The target was a rhodanese domain-containing protein from the Terrabacteria group, possibly a single domain of a larger chain. The binder was an antibody Fv, and the site it faced was a stretch of loops bordered by strands and helices.

Target sequence: MKSISIKDYNSNMGTLIDIEDAITYNKSHATGAINIPYQKLIYNFKNYLNPNERYYIYCHGGVKSRRAVSILEIYKYDVTQVLL

Starting heavy and light chains: VH: QVQLVQSGAEVKKPGSSVKVSCKASGGRARHRYIGWVRQAPGQGLEWVGSVQFIVGEANYARKFQGRVTITADKSSNIAYMELTSLRFEDTAVYYCARIQFVIKFKFTKNSPIYMDVWGQGTTVTVSS VL: QSALTQPPSASGSPGQSVTISCTGTYNDDDGSNYVSWYQQHAGKVPKLMIFEVSKRPSGVPDRFSGSKSGNTASLTVSGLQAEDEADYYCSSSTNGVNSAVFGGGTKLTVL

Structure prediction before any mutation:
């Protein structure tokens, strides 16, 4: 399972995804992040993600993002957890 | 290696609508966010709005709110900008551009942007 | 409604340096502090020359440099060449989501 620190992330690496609910995301989020709540992502990842693209996934506590990356790697997506 | 290719020139009458397409191709990060910028003859660059391909969320400049609709079809990698109730002053070249974000270590409501790849432009002429 | 102010024109002779100002930038807490610069030759599409105030994309000559002091960003073109004759636009983010604003543009003439 891949992970990096947020300090090592930049926008040329791939899409940054915040997997908190919309209320939490709208209060504040990492610069450049889009919001796909955890349940929506995990149950609909084929609708959101392209297996030829790179994605960087975080949540504010780190637990949901570790689980999400682990699941998506099983389905052969290029995903990396971002640690805050 | 990202390329943005836009639809061809359009001539429209006042009161009608135009829909400009922008196809993104190439690169691993090729279709995250697309912005739209227009330029009237002899004038400067003017922001129209943006859309992101993953969830299709769009944002519009206040001037265009209510007349512009910006969409993205991620299955085709095409973004669209539709402008309705056309006026003579809407005559312009309409550009799409790939949005990049300035990454900061702190959380924010707004993310600074810049445009690193531009489409060739689509000339829209509003004429009687 | 924030605006970025640029001089409408600038000129210099080959080999000289020219600085184009862009006034109306903000601090970085709301995202408006970061400035980008675009070059547009007549009849051509804009090209990114400077991002994040002072960074150059690959392929942009180092005679193009950017800086910022307070609410004013500056683009400096040193070693001026005939091919630098173009319109130059600064851009900054607004407090709207994923939005930008442009300066009015500066026509750079090489004498």
């Amino acid at each position: 399972m891949k992970s990096i620190s947020i300090k090592d992330y930049n926008s040329n690496m791939g899409t940054l995804i915040d997997i908190e609910d919309a209320i939490t995301y709208n209060k504040s989020h990492a610069t450049g992040a889009i919001n796909i709540p955890y349940q929506k992502l995990i149950y609909n990842f084929k609708n959101y993600l392209n297996p030829n693209e790179r994605y960087y996934i975080y949540c504010h506590g780190g637990v949901k993002s570790r689980r999400a990356v682990s699941i998506l790697e099983i389905y052969k997506y290029d995903v990396t957890q971002v640690l805050l | 290696q990202v390329q943005l290719v836009q639809s061809g020139a359009e001539v429209k009458k006042p009161g009608s609508s135009v829909k400009v397409s922008c196809k993104a191709s190439g690169g691993r990060a090729r279709h995250r966010y697309i912005g739209w910028v227009r330029q009237a003859p002899g004038q400067g660059l003017e922001w129209v709005g943006s859309v992101q391909f993953i969830v299709g969320e769009a944002n519009y400049a206040r001037k265009f709110q209510g007349r512009v609709t910006i969409t993205a079809d991620k299955s085709s990698n095409i973004a669209y900008m539709e402008l309705t109730s056309l006026r003579f002053e809407d005559t312009a070249v309409y550009y799409c551009a790939r949005i990049q974000f300035v990454i900061k270590f702190k959380f924010t409501k707004n993310s600074p942007i810049y445009m690193d790849v531009w489409g060739q432009g689509t000339t829209v002429t509003v004429s009687s | 409604q924030s605006a970025l102010t640029q001089p409408p024109s600038a000129s210099g002779s080959p080999g000289q340096s020219v600085t184009i100002s862009c006034t109306g930038t903000y601090n970085d807490d709301d995202g408006s502090n970061y400035v980008s610069w675009y070059q547009q030759h007549a009849g051509k599409v804009p090209k990114l020359m400077i991002f994040e105030v002072s960074k150059r994309p690959s392929g942009v000559p180092d005679r193009f440099s950017g800086s910022k002091s307070g609410n004013t960003a500056s683009l400096t073109v040193s070693g001026l060449q005939a091919e630098d004759e173009a319109d130059y636009y600064c851009s900054s983010s607004t407090n709207g989501v994923n939005s930008a604003v442009f300066g009015g543009g500066t026509k750079l003439t090489v004498l």

The structures and binding effects here are all model predictions, and experiments might show something different. Numbering runs sequentially along each chain instead of following an antibody scheme. Binder residues are labelled heavy or light, and unlabelled residues belong to the target.

At the start, the heavy chain made the contacts. CDR-H3 reached from target I6 to S11 across to the loop spanning S28 to G32, CDR-H2 rested against T15, I34 and Y48, and CDR-H1 lay by S11, T15 and E53. Each trial mutated the incumbent, the best design so far.

The first trial carried heavy V55G + I103V + F105Y + F107W, and the complex was predicted to be less stable than the starting one. Heavy V55 had touched Y48, heavy I103 lay along Y9 to S11, heavy F105 covered I6 and K7, and heavy F107 sat among S28, H29, A30, Y58, H60 and L84. Two hydrophobic side chains shrank while two rings grew, and with no reliable pose for the variant, none could be singled out.

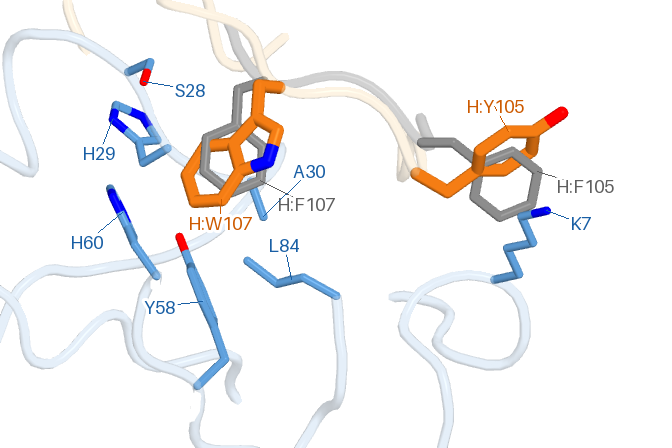
Heavy F107W and F105Y near target K7, H29, Y58 and L84, with old side chains gray, new ones orange and target residues blue, as in all the close-ups. The close-ups each come from a single predicted structure, whose polar contacts are dashed; the text goes by what most predictions agree on, which may be fewer bonds.

The predicted effect of light V97H, in CDR-L3, was neutral. Neither valine nor histidine held a steady contact with the target. Elsewhere, heavy Q52 met I34 and heavy T108 slipped off T31. The starting design stayed.

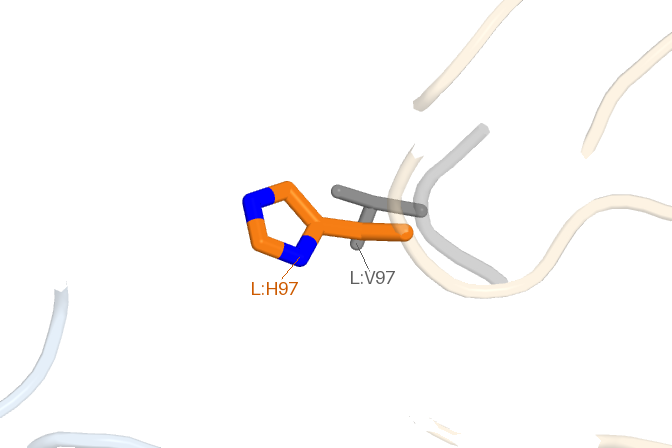
Light V97H, with no target residue close enough to draw.

With heavy H31I + V55M + Q100Y + F107L, the binder was expected to bind worse. The mutations replaced a histidine against E53, the valine against Y48, a glutamine hydrogen-bonded to N12 and the widely connected phenylalanine. No trustworthy pose emerged to show which mattered.

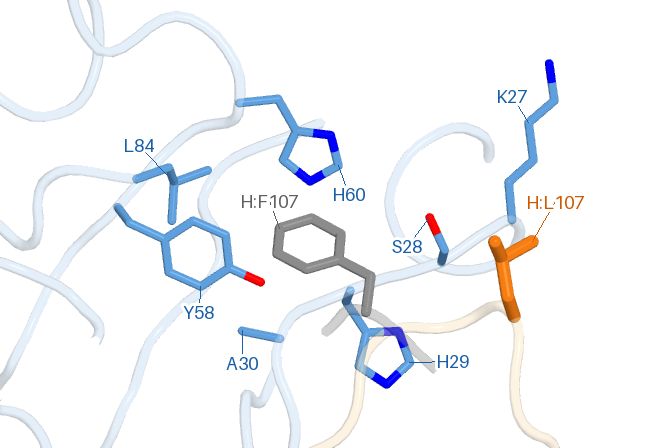
Heavy F107L, laid onto the earlier design's pose, near target H29, A30, Y58 and L84.

Next came heavy V55A alone, and predicted binding deteriorated. The variant could not be placed with confidence, but this time there was only one suspect. Alanine lacks valine's two methyl branches, which suggests that a side chain this short could not keep up the hydrophobic contact with Y48.

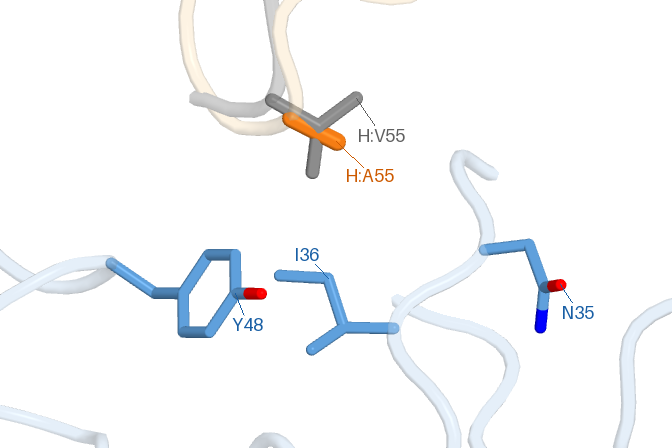
Heavy V55A beside target N35, I36 and Y48.

Computed affinity following heavy H31Y + R32Y + F107L + S111P turned out lower. Heavy R32 had hydrogen-bonded to the backbone of S11 and G14, and heavy S111 to that of G32, a bond proline has no donor for. The residues contacting E53 and the Y58 patch changed too. The pose was too uncertain to separate these effects.

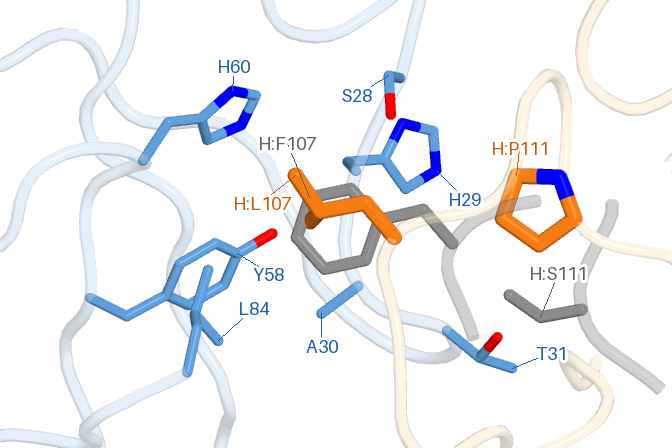
Heavy F107L and S111P near target H29, T31, Y58 and L84.

As a result of heavy R28Q + H31N + V102N + F105T, predicted affinity was gained. Heavy R28 had sat against target R54, two positive charges close together, whereas the neutral glutamine only grazed target N52. Removing that repulsion plausibly helped, though no variant isolated it.

The other three made little contact. Heavy N31 left E53 and brushed S11, heavy N102 skimmed Y9 and N10 where valine had skimmed T31, and heavy T105 gave up the phenylalanine's hold on I6 and K7. Nearby, heavy V55 moved from Y48 to I34, which heavy Q52 also touched. All four mutations were carried forward.

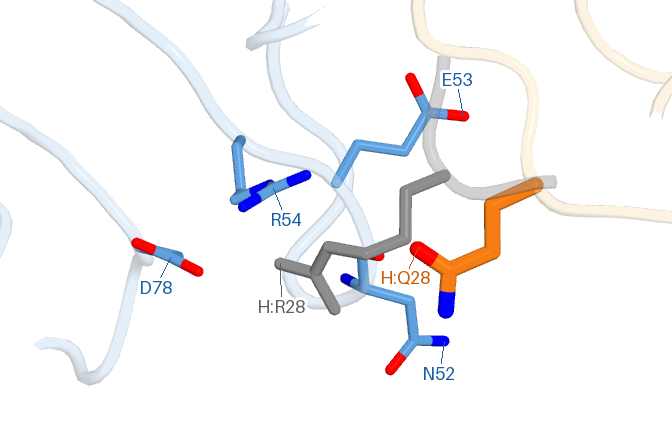
Heavy R28Q near target N52, E53, R54 and D78.

Carrying heavy N102P, the modelled complex appeared far more stable than the incumbent. The pose shifted, and where asparagine had made only glancing contact, the proline's backbone hydrogen-bonded to S11. In CDR-H2, heavy I54 regained Y48 and heavy V55 moved to I36, while heavy Y33 traded a bond to G32 for contact with I34. Proline restricts the backbone, so it may have held CDR-H3 in a shape suited to pairing with the S11 loop. This single mutation made the new incumbent.

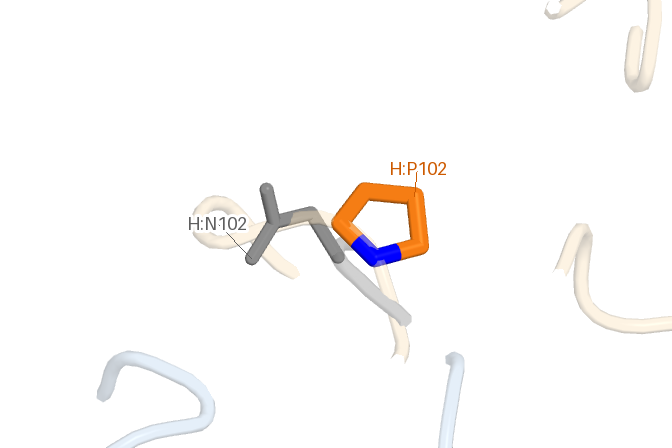
Heavy N102P, with the old binder laid onto the new pose and no target residue close enough to draw.

The effect of heavy R30F + I54T + K106V + P112G on predicted binding was a large reduction. Heavy I54 had spanned T15, I34 and Y48, but the smaller, more polar threonine reached only I34. Heavy V106 touched I6 and lacked the lysine's backbone bonds to T31. Heavy G112 lost the proline's contact with T31, as did the unchanged heavy T108 and S111. Heavy position 30 stayed peripheral. Both the hydrophobic patch and the hold on T31 had eroded, and either could have been costly.

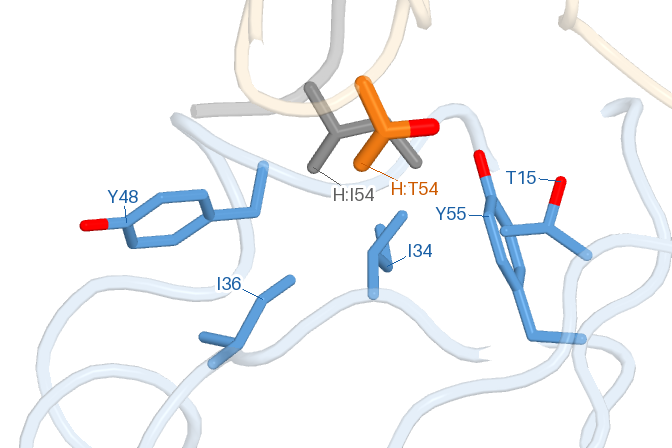
Heavy I54T among target T15, I34, I36, Y48 and Y55.

Making heavy S111A left the binder predicted to bind worse. Alanine still touched T31, but the hydrogen bond to the backbone of G32 was gone. Since the two side chains differ only by a hydroxyl, that bond was the likely loss, and a new contact between heavy T105 and T31 did not make up for it.

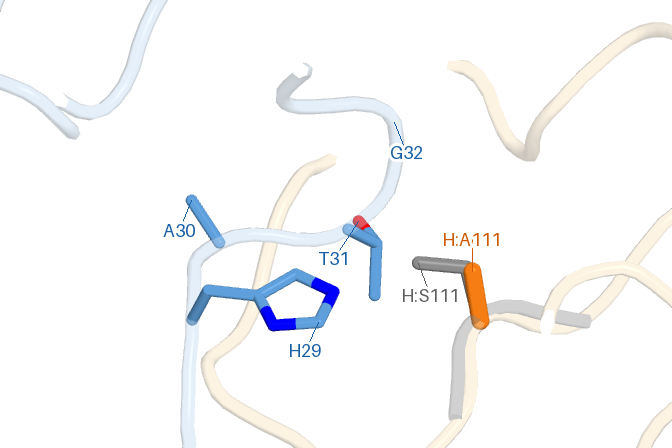
Heavy S111A beside target H29, A30, T31 and G32.

For heavy N31H, which restored the original residue, computed binding was essentially unchanged. Neither side chain engaged the target steadily in this pose, although heavy R32 picked up T15. The incumbent kept its asparagine.

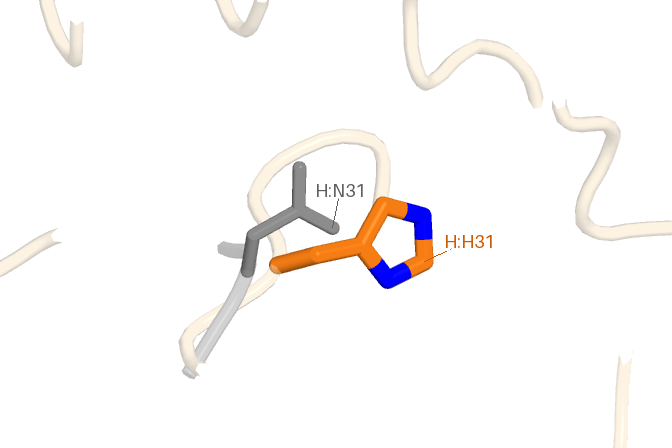
Heavy N31H, with no target residue within drawing range.

Light V97H was then tried on the current incumbent, and predicted affinity came out about the same. This time the histidine lay against Y25, which valine had not steadily reached. The added ring contact brought no clear benefit, and the mutation was not kept.

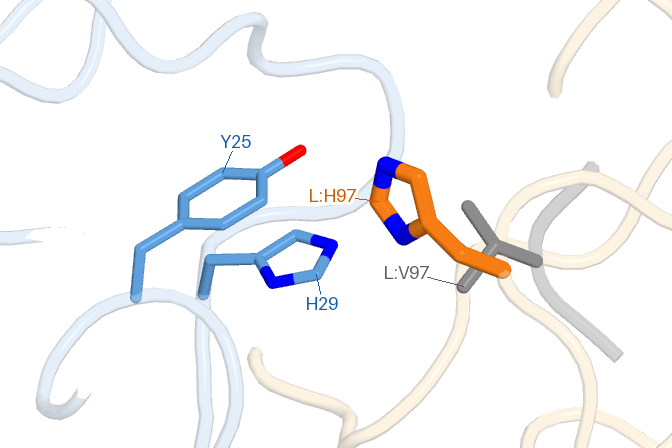
Light V97H near target Y25 and H29.

With heavy Y33T + I54F + F101I + K109Y, a great deal of predicted affinity was lost. Heavy Y33 and I54 had both touched I34, heavy F101 had rested on G32 while its backbone bonded to S11, and heavy K109 had only skirted N26, K27 and H29. Phenylalanine may have been too bulky for the isoleucine's place, but without a dependable pose that remained a guess.

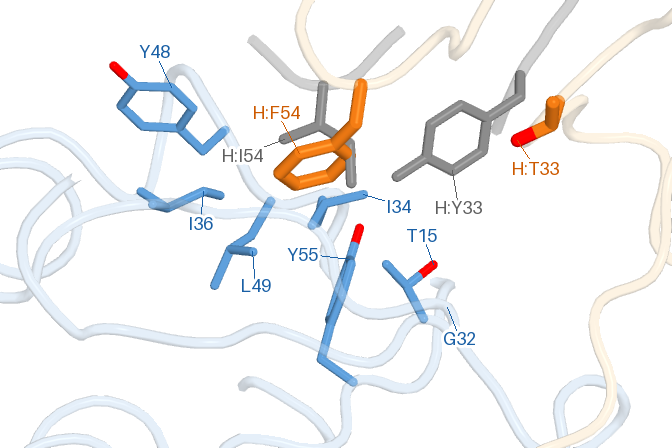
Heavy I54F and Y33T near target T15, G32, I34 and Y48.

Carrying heavy R32T + F101H + F107H + T108Y, the modelled complex looked far less stable. Heavy H107 hydrogen-bonded to S28 and touched H29, but abandoned A30, Y58 and L84, suggesting that a polar ring suited this largely hydrophobic patch poorly. Heavy Y108 kept its backbone bond to H29 but lost the contact with T31. Heavy H101 stayed on G32, although both it and heavy P102 lost their backbone bonds to S11. Heavy position 32 had no steady contact before or after.

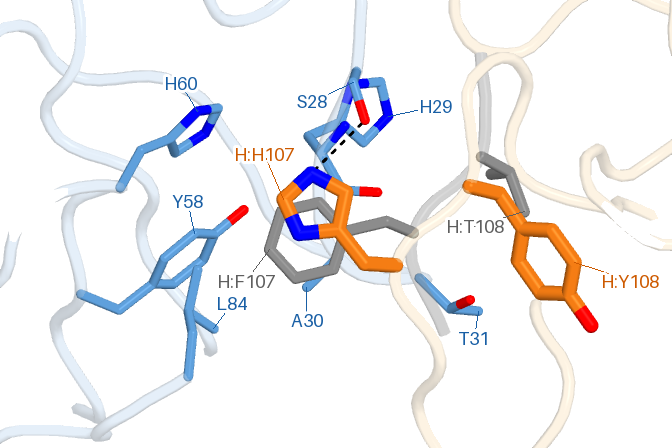
Heavy F107H and T108Y near target S28, H29, T31, Y58 and L84.

The predicted effect of heavy N31H + Y33M + F101H + light V97H was an improvement. Light H97 now hydrogen-bonded to Y25 and lay against both Y25 and H29. Heavy H101 preserved the G32 contact and the backbone bond to S11, so histidine there was compatible with that bond after all. Heavy M33 lost the tyrosine's contact with I34, and heavy H31 remained uninvolved.

Heavy N31H and light V97H had each been neutral alone, so the gain presumably came from the other two mutations or from the combination. The contacts did not settle which. All four passed into the new incumbent.

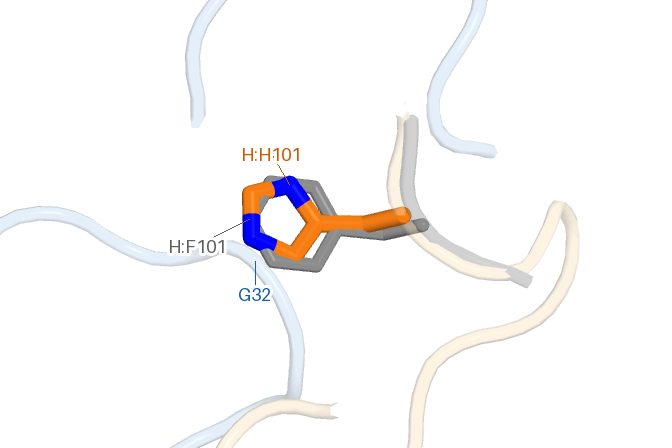
Heavy F101H beside target G32.

Given heavy I103L + K106E + F107L + light H97P, the binder was expected to bind far worse. Heavy L103 and E106 kept their backbone bonds to S11 and T31, despite the charge reversal at the latter position. Heavy L107, however, touched only H29, leaving the rest of the phenylalanine's patch uncovered, and light P97 let go of Y25 and H29. Heavy T105 also lost its hydrogen bonds to T31. These losses around one target loop offered a likely explanation.

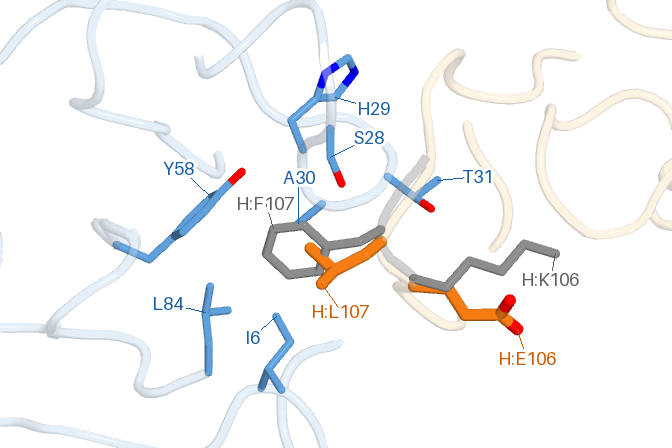
Heavy F107L and K106E near target I6, H29, T31, Y58 and L84.

For heavy Q52N + P102A + F107Y + N110D, predicted binding deteriorated sharply. The mutations shortened a side chain that touched I34, removed the proline by S11, added a hydroxyl to the ring near Y58 and placed a negative charge near H29. Losing the proline was a reasonable suspect given its earlier effect, but no reliable pose was available to check.

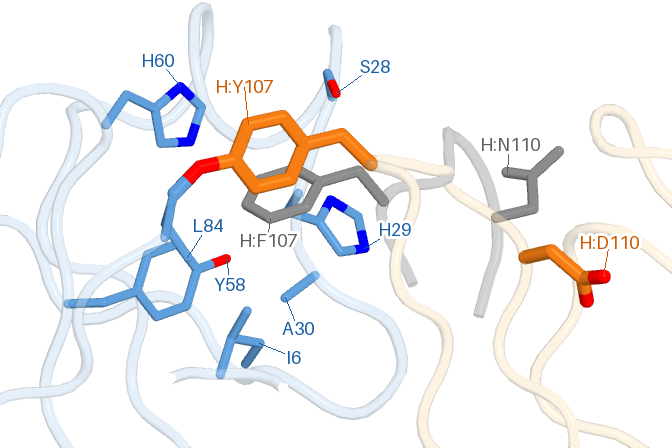
Heavy F107Y and N110D near target S28, H29, Y58, H60 and L84.

Computed affinity following heavy R30H + I54F + K106H + F107G turned out much lower. Heavy R30 had merely brushed E53, and heavy K106 had bonded to T31 through its backbone. Glycine removed the ring that covered the Y58 patch, while phenylalanine again added bulk by I34 and Y48. The binding mode was too uncertain to apportion the loss.

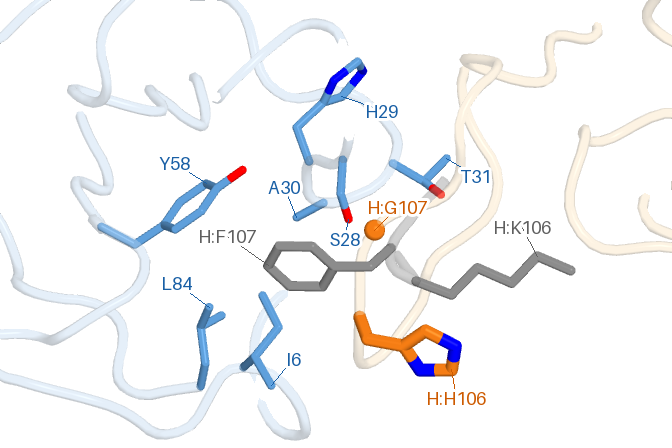
Heavy F107G and K106H near target H29, A30, T31, Y58 and L84.

The best design overall came from the fourteenth trial. It had a confidently modelled interface and was predicted to bind far better than the start. Its net changes were heavy R28Q + Y33M + F101H + V102P + F105T + light V97H, with heavy position 31 back at histidine.

Final heavy and light chains: VH: QVQLVQSGAEVKKPGSSVKVSCKASGGQARHRMIGWVRQAPGQGLEWVGSVQFIVGEANYARKFQGRVTITADKSSNIAYMELTSLRFEDTAVYYCARIQHPIKTKFTKNSPIYMDVWGQGTTVTVSS VL: QSALTQPPSASGSPGQSVTISCTGTYNDDDGSNYVSWYQQHAGKVPKLMIFEVSKRPSGVPDRFSGSKSGNTASLTVSGLQAEDEADYYCSSSTNGHNSAVFGGGTKLTVL

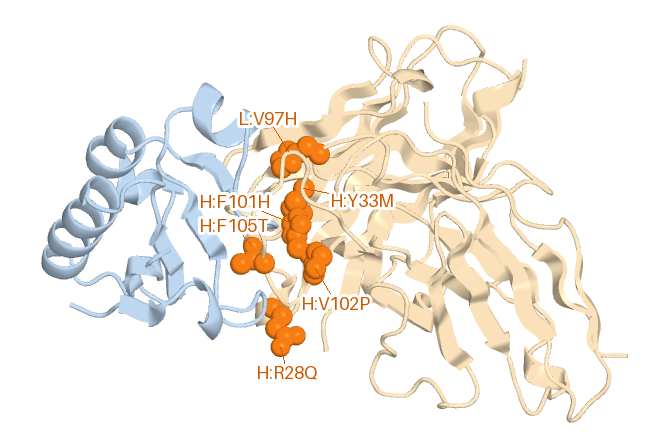
The whole final complex, with the target pale blue, the binder pale orange and the side chains that differ from the start as orange spheres.

For this target, the predictions favored a CDR-H3 that paired its backbone with two loops: heavy positions 101 to 103 with S11, and heavy 106 and 108 with T31 and H29. Proline at heavy 102 gave the clearest single gain. Small hydroxyl side chains suited the second loop, with heavy S111 bonding to G32 and H29, and heavy T105 eventually bonding to T31.

They also favored two hydrophobic anchors. One was phenylalanine at heavy 107, against A30, Y58, L84 and their neighbors. Every variant replacing it fared worse, although each carried other mutations too. The other was the branched pair heavy I54 and V55, over T15, I34, I36 and Y48. At the edge, histidine at light 97 reached Y25 and H29, but showed no benefit alone.

The clearest things to avoid were trimming heavy V55 to alanine and removing the hydroxyl of heavy S111. On the less direct evidence of combined mutations, the predictions also argued against resizing heavy I54, replacing heavy F107 and leaving a positive charge at heavy 28 beside target R54.